Client: The target is a chemotaxis protein from Betaproteobacteria, possibly just one domain of it.

Target sequence: MSEPAWLSYAGAITGTIGAITGIAGATMGYISYRRSGQMKALDLRLELRKAVNELRTAVQNLPSLLERAKNSHTAVASAIGHLGSGALQQWLSECEADLSAAKTLEAEVPDPSANYEHLAHSELETKLVAVHSLQSKATRLSEKYHAALAADDKEREQIRADVRVRTQAKL

Starting minibinder: DLEELWNEMLKEYQRRRAKFKGDDEDEAKVLKEMDDYNARMYRLILLLEEDPDDDYMKMRKELIKEVREFMKENKN

Backbone model:
Amino acid sequence: MSEPAWLSYAGAITGTIGAITGIAGATMGYISYRRSGQMKALDLRLELRKAVNELRTAVQNLPSLLERAKNSHTAVASAIGHLGSGALQQWLSECEADLSAAKTLEAEVPDPSANYEHLAHSELETKLVAVHSLQSKATRLSEKYHAALAADDKEREQIRADVRVRTQAKL
Amino acid sequence: DLEELWNEMLKEYQRRRAKFKGDDEDEAKVLKEMDDYNARMYRLILLLEEDPDDDYMKMRKELIKEVREFMKENKN
């Protein structure tokens, strides 16, 4: 046995250690990559559940809001003798269409028992975008009719002030 | 009960308005009188919410009688 033969064995040992270290590093990198993807999907599932719950609440509040707005606007129109007006009829028609739209939104709200565990990251993102789109529609209706109620409140204050002056002058 | 009567008249107005074809002058007159009564009732409701004065309560009592008489005479 000569020194060259020993050096060949040292080279083979070093090469083997390098290959094992390289495989271990690649394995650790793959495991870390998979865990990062699983944590991202978990975050999206939680975010989606939260967004669905917020949507459900917003949509559930719409029918009562629209009924209040309808009653309010009809009352104000009555006070100024406009029950037979085309403007009121158009307003009521638009309100009825918006109530129908709110019922459609309610039907589109995801089932609270839905299981998202089997969905890929891209599928979760797609569902979240869809839920946010529905939320925007629900928010638009809510803002429209809260603004309508606020405008009617201001009109009622003007009517009350006017009626008080006229009634006191007559008494 | 003024608020109840106002709601009743409003409901009856909407029912008759839906059937109204525009060519019946007698029905058009009744619908206008119903609209006028609803306006008077709601204005008084608003006034009473702020100030339940004895004079306003007397006006309330008289208006209720007048509206009920009108509804009896124009039952459809």

Consultant: The structures here are computed, not measured, so every effect on binding is a prediction.

Client: What does the replacement R17K do?

Consultant: It is expected to leave affinity about the same. Arg17, in the binder's first helix, only grazes the target's Gly84, and lysine does likewise. Exchanging one long, positive side chain for another seems to matter little here. The starting design remains the incumbent.

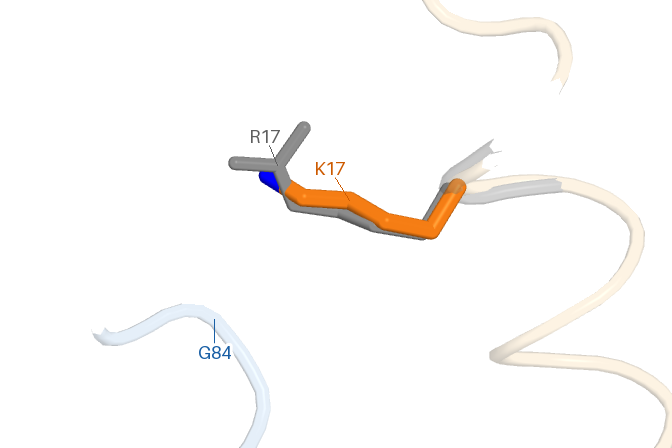
R17K beside target Gly84, with the old side chain in gray, the new one in orange and target residues in blue. Throughout, dashed lines are the polar contacts of just the one model drawn; only those that persist from model to model count as bonds in the text.

Client: How about L10Y with Y13H?

Consultant: That candidate is predicted to diminish binding and is not kept. In the first helix, Leu10 rests against the target's Thr74 and Leu83, while Tyr13 touches Leu83 and hydrogen-bonds to the Gly84 backbone. The candidate has no reliable modelled placement. Tyrosine may crowd position 10, or histidine may fall short at 13, but their effects cannot be separated.

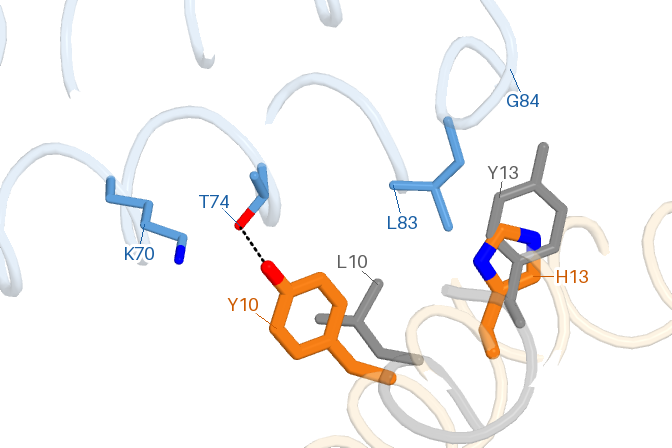
L10Y and Y13H with target Lys70, Thr74, Leu83 and Gly84.

Client: And R17L together with A39Y?

Consultant: These are expected to reduce affinity sharply, so the incumbent stays. Arg17 makes little contact, whereas Ala39, in the binder's second helix, sits against the target's Ala79. A tyrosine ring might not fit where two alanines meet. However, no dependable pose emerges, and neither replacement appears alone.

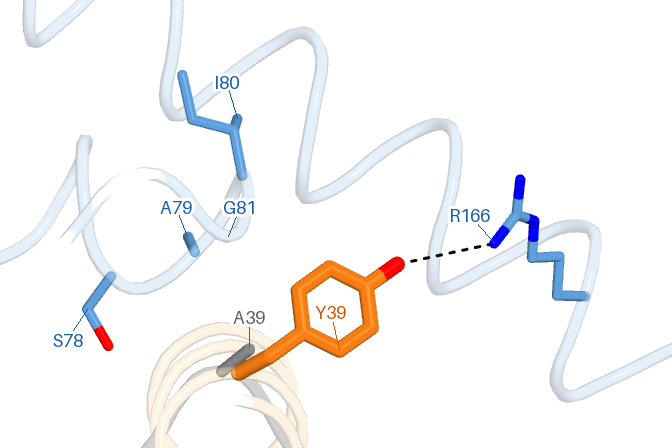
A39Y with target Ser78, Ala79, Ile80, Gly81 and Arg166.

Client: What happens with Q14F?

Consultant: Q14F is predicted to boost binding. Gln14, in the first helix, hardly reaches the target's Thr74, but phenylalanine lies against both Thr74 and Leu83. The ring probably extends the nonpolar patch that the binder's Leu10 already forms there. This candidate becomes the incumbent.

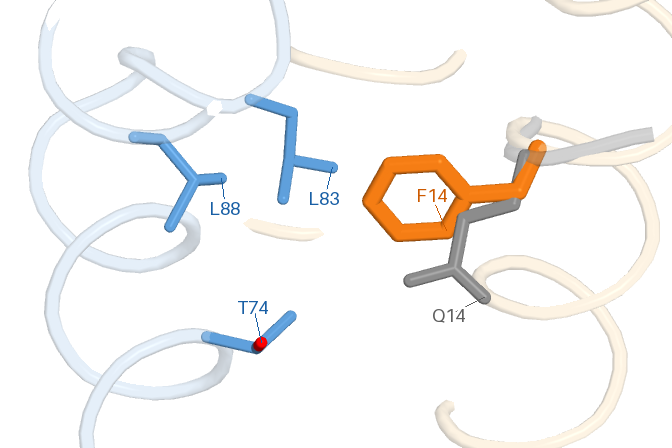
Q14F with target Thr74, Leu83 and Leu88.

Client: What about L46D?

Consultant: It is expected to reduce affinity greatly and is dropped. Leu46, in the second helix, nestles against the target's Arg156 and Ile159, and a backbone hydrogen bond links it to Arg160. Aspartate yields no trustworthy pose. Despite the nearby arginines, this site seems to favor a nonpolar side chain that covers Ile159.

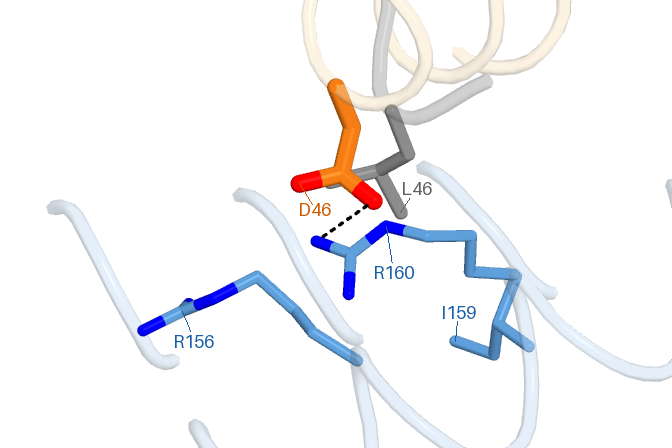
L46D with target Arg156, Ile159 and Arg160.

Client: And L46E?

Consultant: This too is predicted to diminish binding severely, so Leu46 stays. Glutamate is longer than aspartate, yet the complex again has no convincing arrangement. The extra carbon apparently does not compensate for bringing a charge near the target's Ile159.

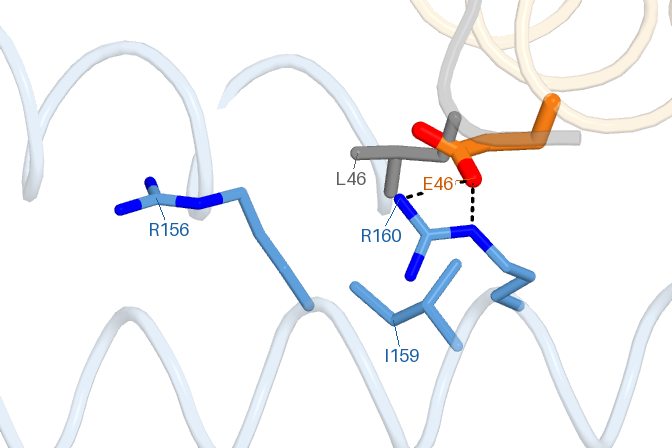
L46E with target Arg156, Ile159 and Arg160.

Client: How does R43Q fare?

Consultant: It is expected to enhance affinity substantially. Arg43, in the second helix, touches the target's Ala79 and Val163 and hydrogen-bonds to the Ala79 backbone, but its positive charge lies close to the target's Arg166. Glutamine keeps the backbone bond and the Val163 contact, and adds a hydrogen bond to Arg166. Turning a repulsion into an attraction likely explains the gain. The binder's Trp6 also picks up a hydrogen bond to the target's Ser78. The incumbent now carries Q14F and R43Q.

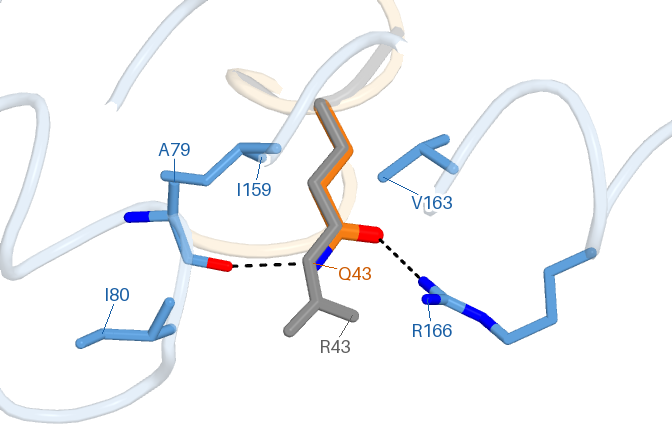
R43Q with target Ala79, Ile80, Ile159, Val163 and Arg166.

Client: What does L46G do?

Consultant: The candidate is predicted to diminish binding drastically and is set aside. In the incumbent, Leu46 lies against the target's Arg156, Ile159 and Arg160. Glycine has no side chain to fill that space and tends to loosen helices. Either could contribute, though there is no reliable pose to inspect.

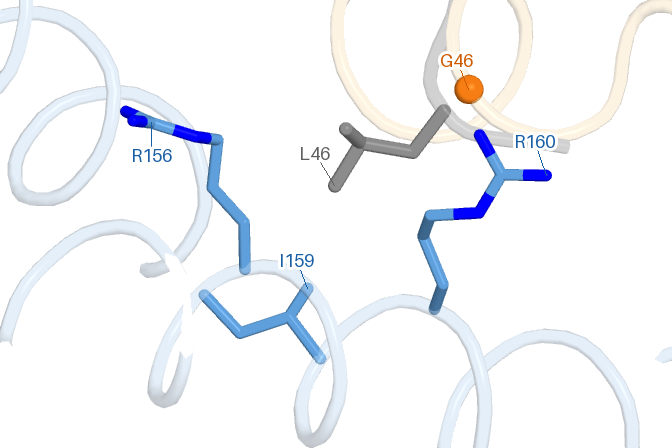
L46G with target Arg156, Ile159 and Arg160.

Client: What about D35S with N38L?

Consultant: Together they are expected to enhance affinity. Both sit in the second helix. Asp35 presses on the target's Gly81 and Leu83, whereas serine only brushes Ser78 and Gly81. Leu38 keeps the contact Asn38 makes with Leu83, though a backbone hydrogen bond to Ser78 disappears. Removing a charge and adding a leucine plausibly suits the greasy Leu83, but neither replacement can take the credit alone. Both join the incumbent.

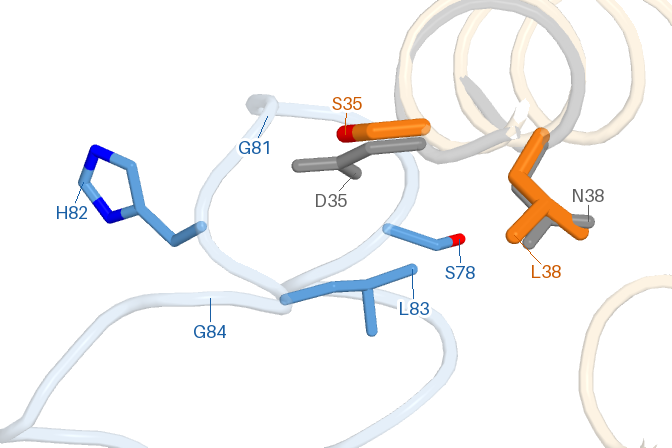
D35S and N38L with target Ser78, Gly81, His82, Leu83 and Gly84.

Client: How does L46E behave in this incumbent?

Consultant: Here it is predicted to diminish binding, and Leu46 is retained. This time there is a pose to read: Glu46 touches the target's Arg156 and Arg160 and forms a salt bridge with Arg160, but loses Ile159. The binder's Glu50 also gains a bridge to Arg160, while Glu49 loses its own. The rearranged charge pairs apparently cannot make up for the nonpolar packing.

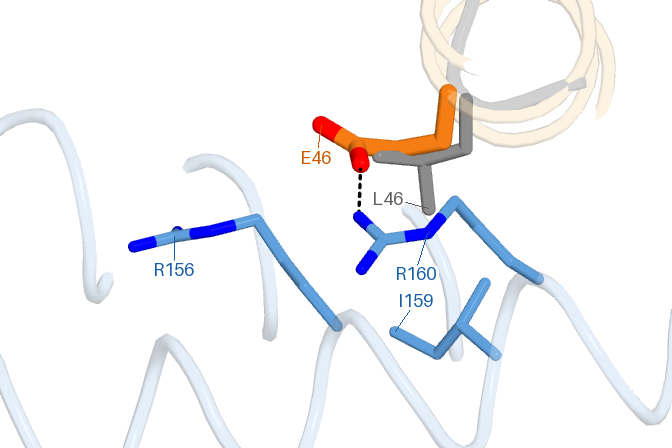
L46E with target Arg156, Ile159 and Arg160.

Client: And Q43D?

Consultant: Q43D is expected to reduce affinity, so Gln43 stays. Aspartate keeps the contact with the target's Val163 and forms a salt bridge with Arg166, but gives up the hydrogen bond to the Ala79 backbone. Glutamine's amide can both donate and accept hydrogen bonds, while charged aspartate only accepts. Serving both partners seems to matter more than an opposite charge.

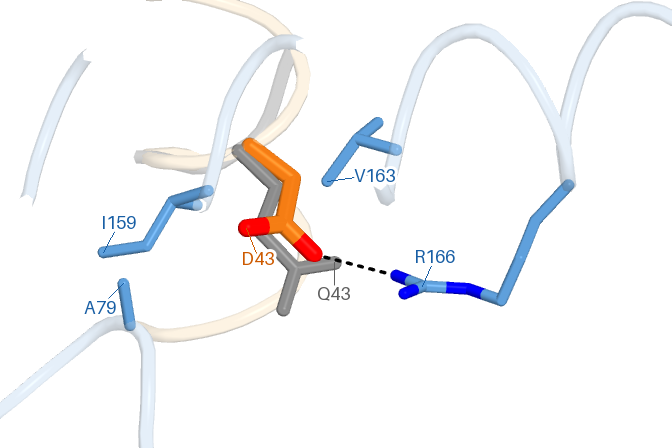
Q43D with target Ala79, Ile159, Val163 and Arg166.

Client: What follows from L47P?

Consultant: It is predicted to diminish binding heavily and is not adopted. Leu47, in the second helix, covers the target's Val163, Arg164 and Thr167. Proline loses these and instead meets Arg160, through packing and a backbone hydrogen bond. The binder's Tyr42 also loses the target's Arg156, and both the Leu46 backbone bond and the Glu49 salt bridge to Arg160 vanish. Proline probably distorts the helix, spreading the disruption to its neighbors.

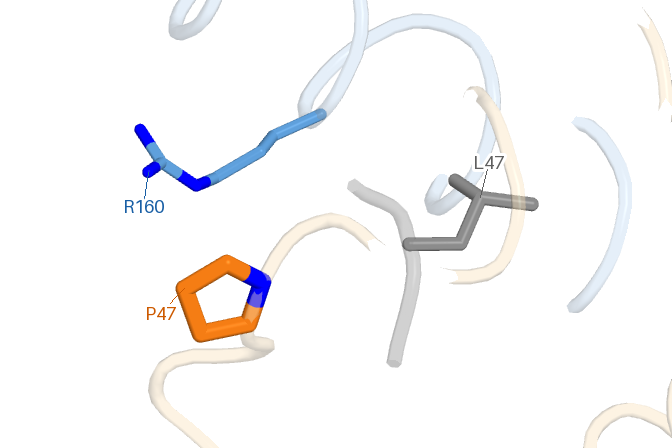
L47P near target Arg160, with the old binder laid onto the new pose.

Client: What about L46F?

Consultant: This replacement is expected to reduce affinity, leaving the incumbent in place. Phenylalanine keeps the target's Arg156 and Ile159 and the backbone bond to Arg160, and trades packing on Arg160 for Ala79. Elsewhere, the binder's Trp6, Leu38 and Gln43 gain contacts, but Phe14 loses the target's Thr74 and Leu83, and Tyr42 loses Ala79. The larger ring may shift how the binder sits, so nonpolar character alone seems insufficient.

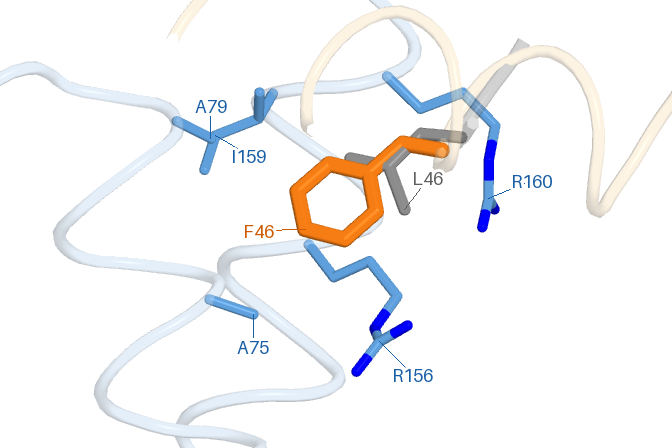
L46F with target Ala75, Ala79, Arg156, Ile159 and Arg160.

Client: How does S35I turn out?

Consultant: It is predicted to diminish binding steeply, and Ser35 remains. Serine only skims the target's Ser78 and Gly81, and with isoleucine no credible pose appears. A bulky, branched side chain may crowd the loop around Gly81, but the contacts cannot confirm that.

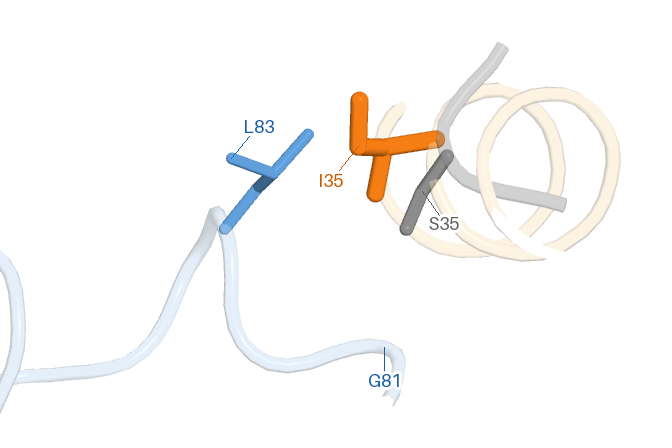
S35I near target Gly81 and Leu83, with the variant laid onto the earlier design's pose.

Client: And R17T with E50W?

Consultant: The pair is expected to leave affinity essentially unchanged, so the incumbent stands. Arg17 by now touches the target's Gly84 and hydrogen-bonds to the backbone of Leu83 and Gly84, while threonine makes no lasting contact. At the end of the second helix, tryptophan keeps the packing of Glu50 on the target's Arg160 but gives up its salt bridge to Arg164. Leu46 also loses its packing on Arg160. The contacts do not explain why these losses cost so little, and the replacements could offset each other.

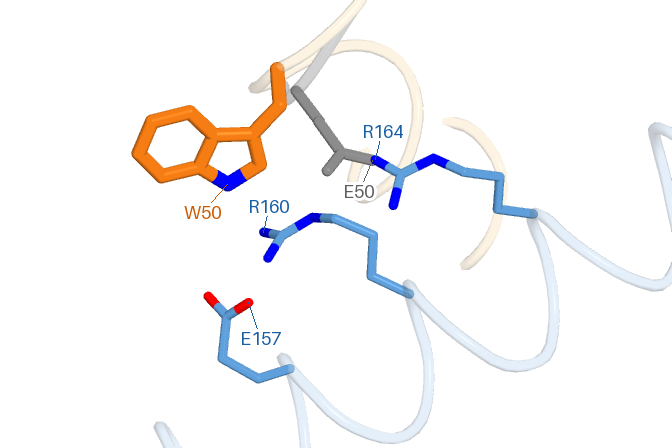
E50W with target Glu157, Arg160 and Arg164.

Client: Which design comes out best overall?

Consultant: The one carrying Q14F, D35S, N38L and R43Q. It is expected to enhance affinity greatly over the starting design, and its interface is predicted with confidence.

Final sequence: DLEELWNEMLKEYFRRRAKFKGDDEDEAKVLKEMSDYLARMYQLILLLEEDPDDDYMKMRKELIKEVREFMKENKN

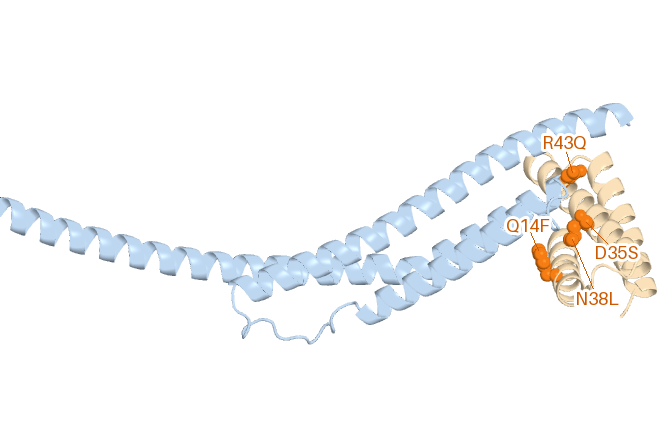
The whole final complex, with the target in pale blue, the binder in pale orange and side chains that differ from the start as orange spheres.

Client: So what does this target want from a binder?

Consultant: The predictions favor nonpolar and aromatic side chains around the target's Leu83, supplied by the binder's Leu10, Tyr13, Phe14 and Leu38, with Trp6 and Tyr42 against the target's Ala75. Small residues appear to suit binder positions 35 and 39, though the evidence at 39 comes from a paired replacement.

On the target's arginine-rich helix, they favor a neutral amide at binder position 43, linking Arg166 to the Ala79 backbone, and leucines at 46 and 47 to cover Ile159 and Val163. The binder's Glu49 and Glu50 pair with the target's Arg160 and Arg164, although positions 50 and 17 appear to tolerate some change.

They argue against either charge at binder position 43, an acid, glycine or phenylalanine at 46, proline at 47 and isoleucine at 35. Even beside the target's arginines, a salt bridge is predicted to be a poor trade for well-fitted packing or a backbone hydrogen bond.